Substitutions in a nanobody against a CHC2 zinc finger protein

The target is a CHC2 zinc finger domain-containing protein from Streptosporangiaceae.

Target sequence: MTSINDPLNDRELFLLKAASPILDVVREHVDLQPTEEGGVKGLCPFHEETIPSFHVTPERGTWYCFGCSNGGDVVRFVEKLNNLTYAEAAVFLLRRLSRPTPPQVEQLKKLVGAPLRSV

Starting nanobody, numbered sequentially along the chain: QVQLQESGGGLVQPGGSLRLSCAASGDISRFNIMGWYRQSPGKQRELVATILRRVIAIHVYSVKGRFTISRENAKNAWYLQMNSLKPEDTGVYYCHASDSDNRESWGQGTQVTVSS

Backbone model:
């Protein structure tokens, strides 16, 4: 009845975000460095710049770019990165989570020690 | 109203395995969310794994690769296979289900203890 491509309801969306740590998704596309304030930053993928203004707050599950004033959750990041609707971006993340996590990614997370869980 | 009952908890050594079962008193095909949560002493209940839309298995990072959620419609049940257990997996495990109207059911919990 309900297919994987149908829009997610609020509870499904909450569970998707809880299982999609924003750092894991963002670092596939942005080179992130620690900040003194406890978050991470890098060059924004949504506008051209040479000084990092794109910030991720892993414990809040949010990102914000001070250069172009865009921000949001992990679904919003996928939305902007892939030029999708919010609903399509959520489905994109669902499909990503249906695959096993490769062992190399697991080892890398352990070595860098970053907080990678949103729940 | 559908009632849920967990079974399969117990005491196990680190590196061991357990299989939790959640038995439902009614047809589980009505649930769009079926899952497992756990609660360690002094902490809030946290998601462990869930099945969305009856087919999409999602596991949180800390258990991915070690735990596997599955379902068996014929028995009105879903399961959590827990391998490579660690002391930090110790806690009370609850099964949970929700329908499309967000009506929830919770089990009463089963204790899992991982210690030497």
């Amino acid at each position: 009845m309900t297919s994987i491509n149908d829009p997610l309801n609020d509870r499904e969306l909450f569970l998707l975000k809880a299982a999609s740590p924003i750092l894991d998704v963002v670092r596939e596309h942005v080179d992130l460095q620690p900040t003194e304030e406890g978050g991470v930053k890098g060059l924004c993928p949504f506008h051209e710049e040479t000084i990092p203004s794109f910030h991720v707050t892993p414990e809040r599950g949010t990102w914000y770019c001070f250069g172009c004033s865009n921000g949001g959750d992990v679904v919003r990041f996928v939305e902007k990165l892939n030029n999708l609707t919010y609903a399509e971006a959520a489905v994109f993340l669902l499909r990503r989570l249906s695959r096993p996590t490769p062992p190399q990614v697991e080892q890398l997370k352990k070595l860098v020690g970053a907080p990678l869980r949103s729940v | 109203q559908v009632q849920l009952q967990e079974s399969g908890g117990g005491l196990v050594q680190p590196g061991g395995s357990l299989r939790l079962s959640c038995a439902a008193s009614g047809d589980i095909s009505r649930f769009n969310i079926m899952g497992w949560y756990r609660q360690s002493p002094g902490k809030q209940r946290e998601l462990v794994a869930t099945i969305l839309r009856r087919v999409i298995a999602i596991h949180v990072y800390s258990v991915k690769g070690r735990f596997t959620i599955s379902r068996e419609n014929a028995k009105n049940a879903w399961y959590l296979q827990m391998n490579s257990l660690k002391p930090e997996d110790t806690g009370v495990y609850y099964c949970h289900a929700s329908d499309s109207d967000n009506r929830e059911s919770w089990g009463q919990g089963t204790q899992v203890t991982v210690s030497s």

All structures and effects described here are a model's predictions, and none has been measured.

For I33W in the binder's CDR1 with R53K in CDR2, the model expects binding to fall. Neither this variant nor the start can be placed reliably on the target, so there are no contacts to explain why. The start remains the current lead.

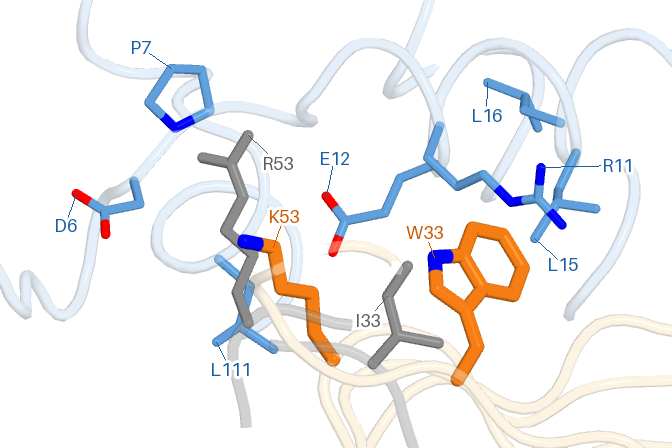
R53K and I33W near target D6, R11, E12 and L15, with old side chains gray, new ones orange and target residues blue. Here and below, any dashes link polar atoms that lie close in one sampled model; the text counts only contacts that most of the models share.

Swapping in I33Y, R53W and the CDR3 substitution N102Q is predicted to leave a weaker binder. The placement is still uncertain, and none of the three can be blamed individually.

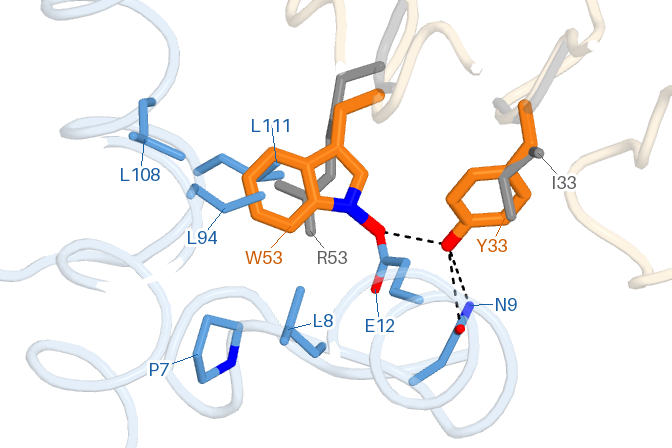
R53W and I33Y near target P7, L8, E12 and L94, with the old binder laid onto the new pose.

Computed against the start, R53Y alone is negative for binding. This suggests that a long, positive side chain suits the position better than an aromatic one, though there is no dependable pose to show why.

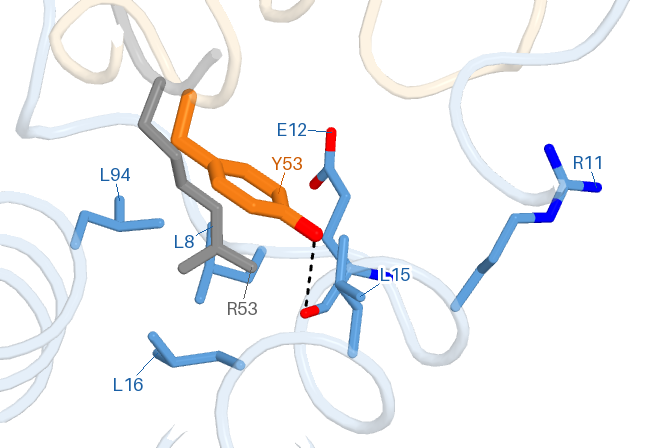
R53Y near target L8, R11, E12 and L15, with the old binder laid onto the new pose.

Following S98N in CDR3, predicted affinity increases. The binder now has a defined pose, with its N98 hydrogen bonding to target R11. Asparagine reaches farther than serine, which may let it meet the arginine. This variant becomes the current lead.

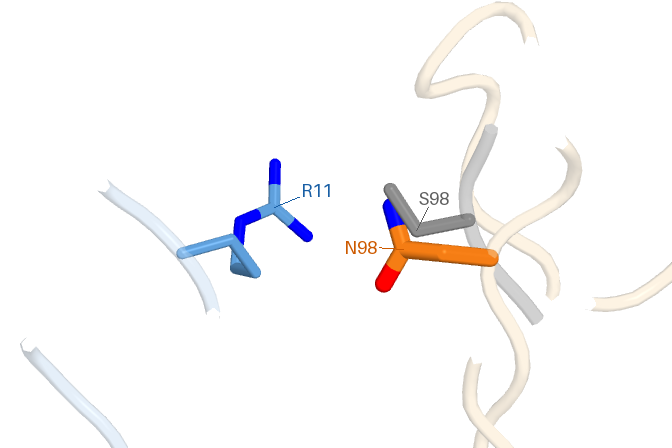
S98N beside target R11.

R53H with I58R, both in CDR2, greatly weakens predicted affinity. In the lead, binder R53 forms a salt bridge with target E12 and hydrogen bonds to the backbone of S3, D6 and P7, while binder I58 rests against target A19 and L97. Shortening the first and putting a charge on the second could each explain why the pose becomes unreliable.

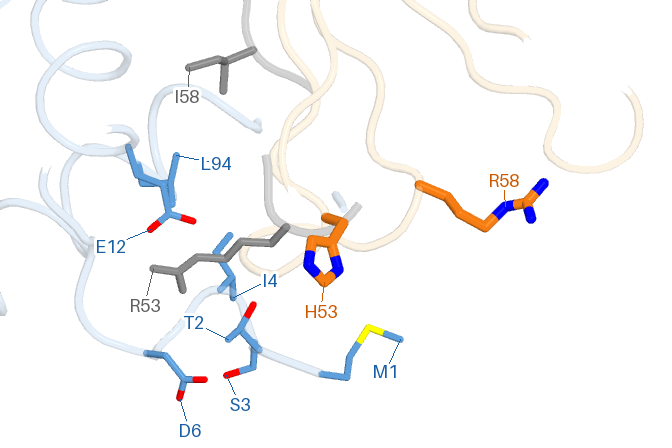
R53H and I58R laid onto the earlier pose, with target S3, D6, E12 and L94.

For L52P in CDR2, the model expects binding to fall sharply. The leucine lies against target E12 and L15, and with proline the binder has no clear placement. Proline probably sacrifices that contact and constrains the backbone right next to binder R53.

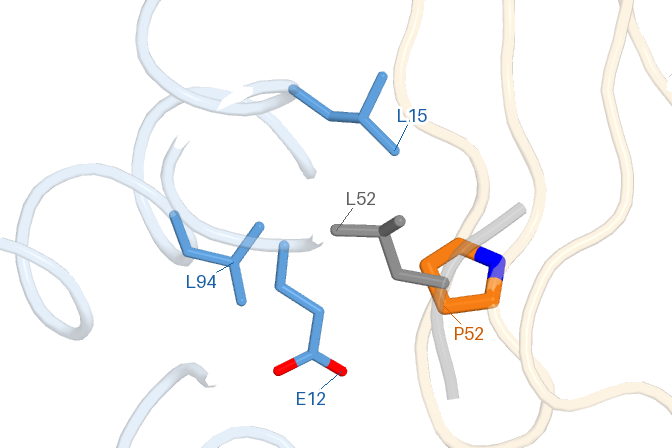
L52P laid onto the earlier pose, near target E12, L15 and L94.

Swapping in H59R, also in CDR2, should leave a weaker binder, according to the model. The histidine only grazes target A19, so its contacts do little to explain why arginine makes the pose uncertain.

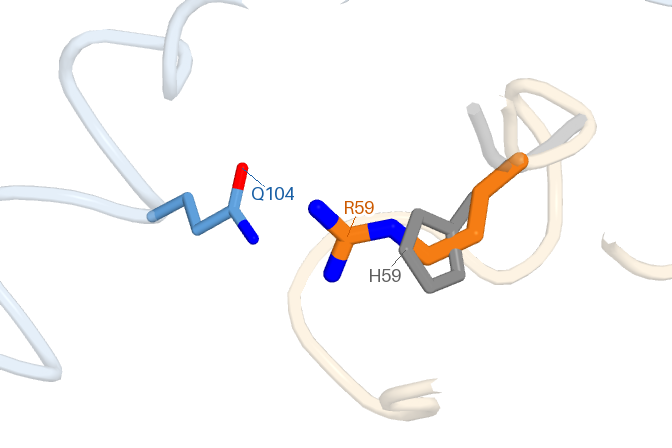
H59R laid onto the earlier pose, near target Q104.

Computed against the current lead, A57P is positive for binding. Both alanine and proline make only marginal contact with target L97 and S98. The benefit may instead come from stiffening CDR2 in a useful shape. A57P is carried forward.

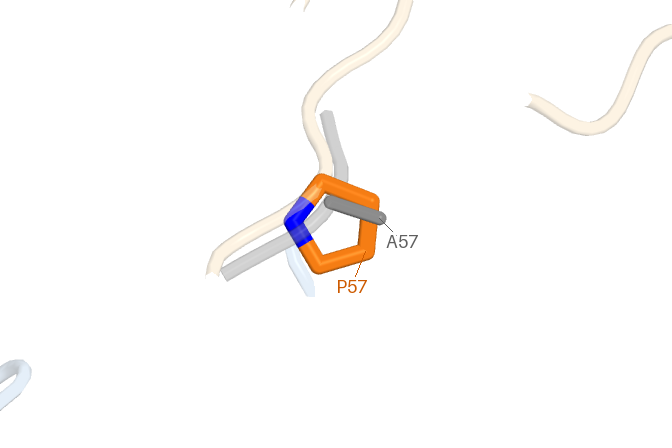
A57P, with no target residue close enough to draw.

Following L52I, predicted affinity decreases steeply. The leucine's contacts with target E12 and L15 give way to an unsettled pose. Isoleucine is equally large but branches nearer the backbone, which may fit poorly in this version of the loop.

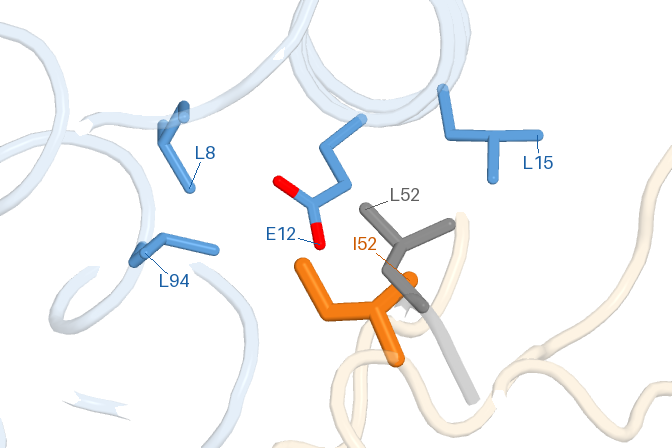
L52I near target L8, E12, L15 and L94.

I33D together with I58L improves predicted affinity. Binder D33 keeps the isoleucine's contact with target L15 and adds a salt bridge to R11, while binder L58 moves from target L97 to L16 and A19. The pose shifts, giving hydrogen bonds from binder N32 to target T2 and E12 and from binder Y37 to target R11, although binder V60 and Y61 lose contacts. Charge pairing and a better hydrophobic fit are both plausible causes. The pair joins the current lead.

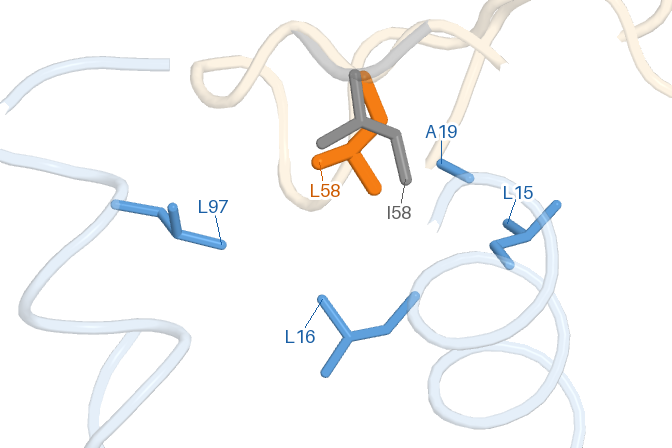
I58L near target L15, L16, A19 and L97, with the old binder laid onto the new pose.

For R53S, R54I and H96E, the model expects binding to fall a long way, and it can no longer place the binder. Serine cannot span the network that binder R53 makes with the target's N-terminal loop and E12. Binder R54's contact with target M1 and binder H96's hydrogen bond to target R11 are also at stake, so the damage may be shared.

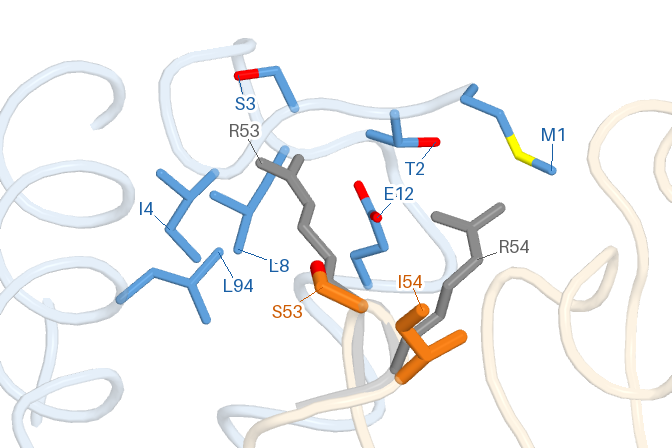
R53S and R54I laid onto the earlier pose, with target M1, S3, I4 and E12.

Swapping L52I into this newer lead is predicted to leave a weaker binder. Isoleucine touches target E12 and L94 just as leucine does, but the pose moves. Binder N32 and Y37 lose their hydrogen bonds, and new contacts from binder R53 and L58 apparently do not compensate.

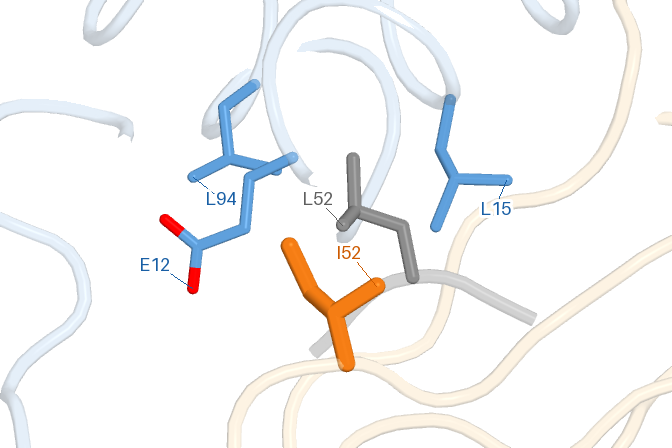
L52I near target E12, L15 and L94.

Computed against the current lead, L52I with R54N and N98S is strongly negative for binding. Binder I52 keeps target E12 but loses L94, binder N54 lets go of target M1, and binder S98 hardly reaches target R11. The binder's N32 and Y37 hydrogen bonds go too. The drop exceeds that for L52I alone, suggesting that at least one of the shortened side chains matters.

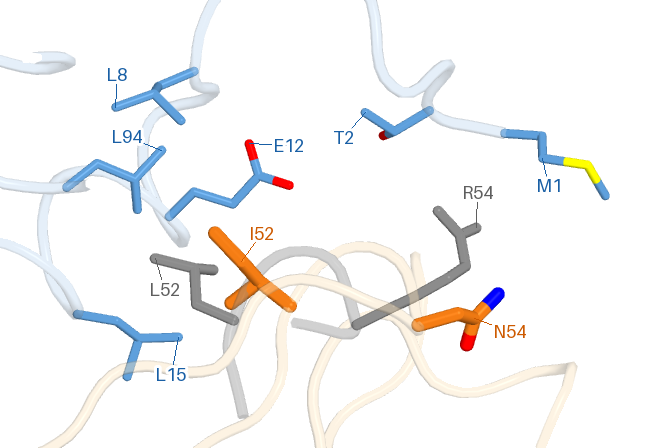
L52I and R54N near target M1, T2, E12 and L94.

Following V55H in CDR2, predicted affinity is roughly maintained. Valine has no lasting contact, whereas histidine lies against target M1 and hydrogen bonds to the T2 backbone. The shifted pose brings binder L47 onto target A18 and A19 but breaks the binder's N32 and Y37 hydrogen bonds. Gains and losses seem to cancel, and the lead is unchanged.

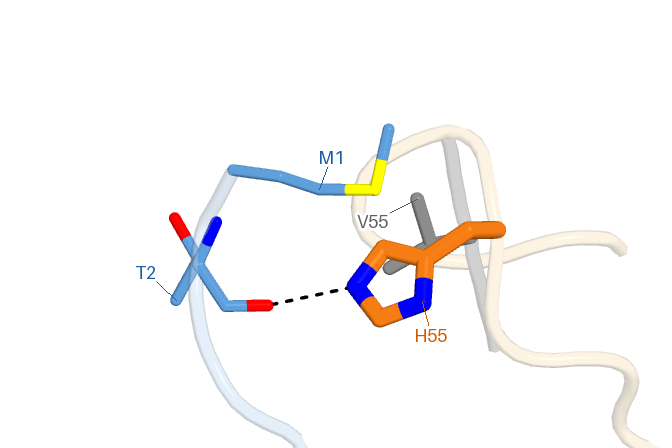
V55H beside target M1 and T2, with the old binder laid onto the new pose.

R53L on its own greatly weakens predicted affinity and leaves no dependable pose. Leucine offers hydrophobic surface, but it can neither pair with target E12 nor donate side-chain hydrogen bonds to the backbone of target S3, I4, D6 and P7. This is the clearest evidence that arginine's polar tip matters here.

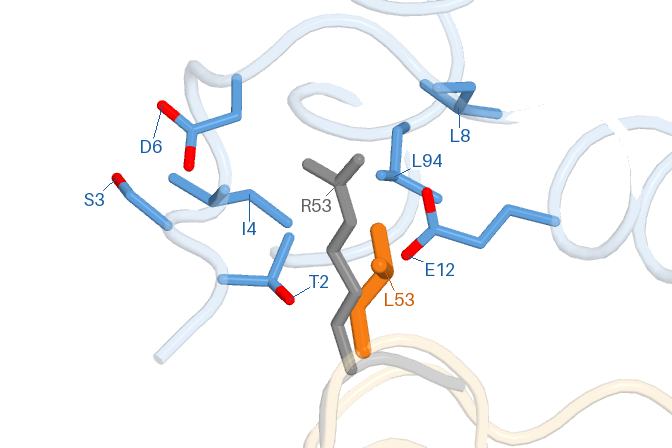
R53L laid onto the earlier pose, with target S3, I4, D6 and E12.

For N32L, H96Y and N98Y, the model expects binding to fall heavily. Both tyrosines retain contact with target R11, but binder L32 loses the asparagine's hydrogen bonds to target T2 and E12. As the pose shifts, binder D33 and T50 leave target L15, despite gains for binder L58 and Y61. The added bulk may be displacing the binder, though no single substitution is isolated.

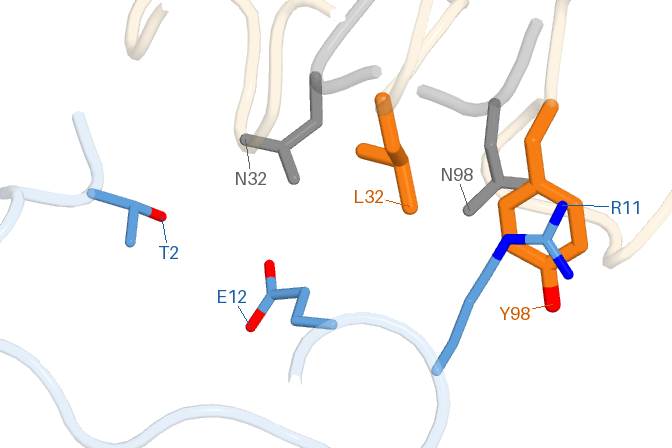
N32L and N98Y near target T2, R11 and E12.

Swapping in N32Y, D33S and L52I is predicted to leave a much weaker binder, with no settled placement. Serine removes the charge that pairs with target R11, and tyrosine replaces a small hydrogen-bonding partner of target T2 and E12. Either could add to the cost already seen for L52I.

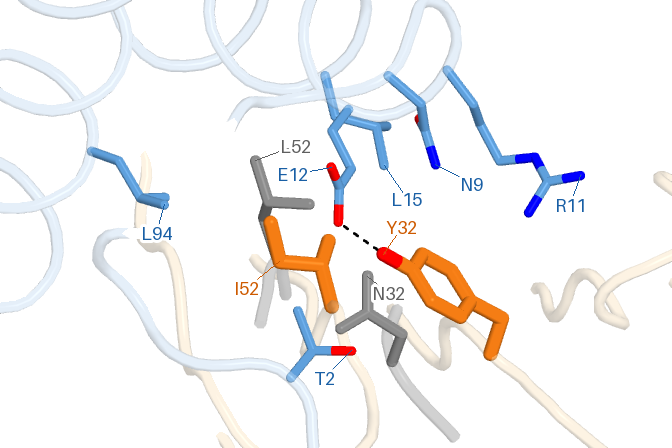
N32Y and L52I near target T2, R11, E12 and L94.

Computed against the current lead, S29E in CDR1 is strongly negative for binding. Either side chain only brushes target M1, so local contacts do not explain it. The pose does move, separating binder N32, Y37 and T50 from target E12, R11 and L15, respectively.

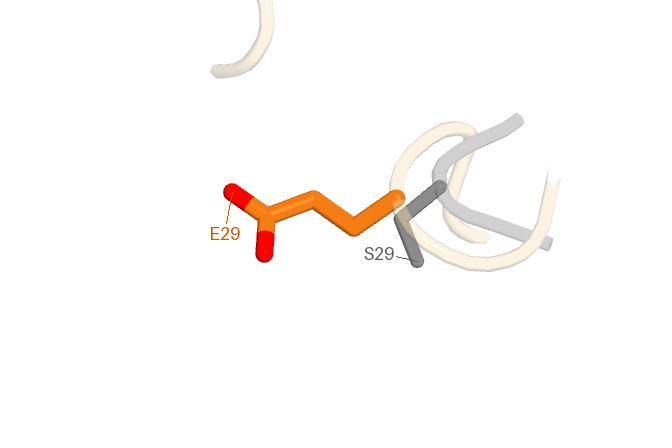
S29E, with no target residue close enough to draw.

Following F31L, L52I and V55H together, predicted affinity increases. Binder position 31 has no stable target contact before or after, I52 keeps target E12 and L94, and H55 engages target M1 and the T2 backbone. As with V55H alone, binder L47 gains target A18 and A19 while the binder's N32 and Y37 hydrogen bonds disappear. Separately, L52I is unfavorable and V55H neutral, and F31L is untested alone. The gain could come from F31L reshaping CDR1 or from the combination, and the contacts cannot say which. All three are kept.

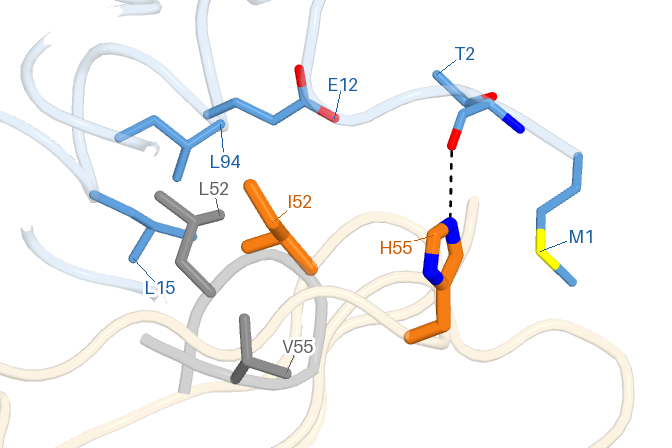
L52I and V55H near target M1, T2, E12 and L94.

That variant is the best overall, carrying F31L, I33D, L52I, V55H, A57P, I58L and S98N. It has a confidently modelled interface and is predicted to bind far better than the start.

Final sequence: QVQLQESGGGLVQPGGSLRLSCAASGDISRLNDMGWYRQSPGKQRELVATIIRRHIPLHVYSVKGRFTISRENAKNAWYLQMNSLKPEDTGVYYCHANDSDNRESWGQGTQVTVSS

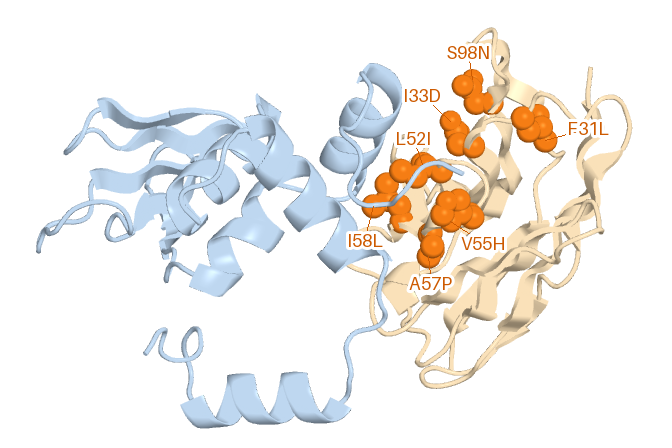
The final complex, with the target pale blue, the binder pale orange and side chains that differ from the start as orange spheres.

For this target, the predictions favor arginine at binder position 53, pairing with target E12 and hydrogen bonding to the backbone of the N-terminal loop. Every variant replacing it fares worse. Target R11 is best met by an acidic residue at binder 33 and asparagine at 98, while histidine at 55 can reach the target's N-terminus.

The target's helical surface, including L15, L16, A19, L94 and L97, favors aliphatic partners, with leucine at binder 58 at the center and L47 and V60 alongside. Binder 52 takes leucine or isoleucine depending on the surrounding sequence, and proline suits 57. Binder H59 and Y61 extend the interface through backbone hydrogen bonds to target L97 and A19, with Y61 also bonding to target E28.

The predictions argue against proline at binder 52, arginine at 59 and glutamate at 29. Less certainly, since these appear only in combinations, they also disfavor a charge at 58 and bulky residues at 32, 33, 96 and 98.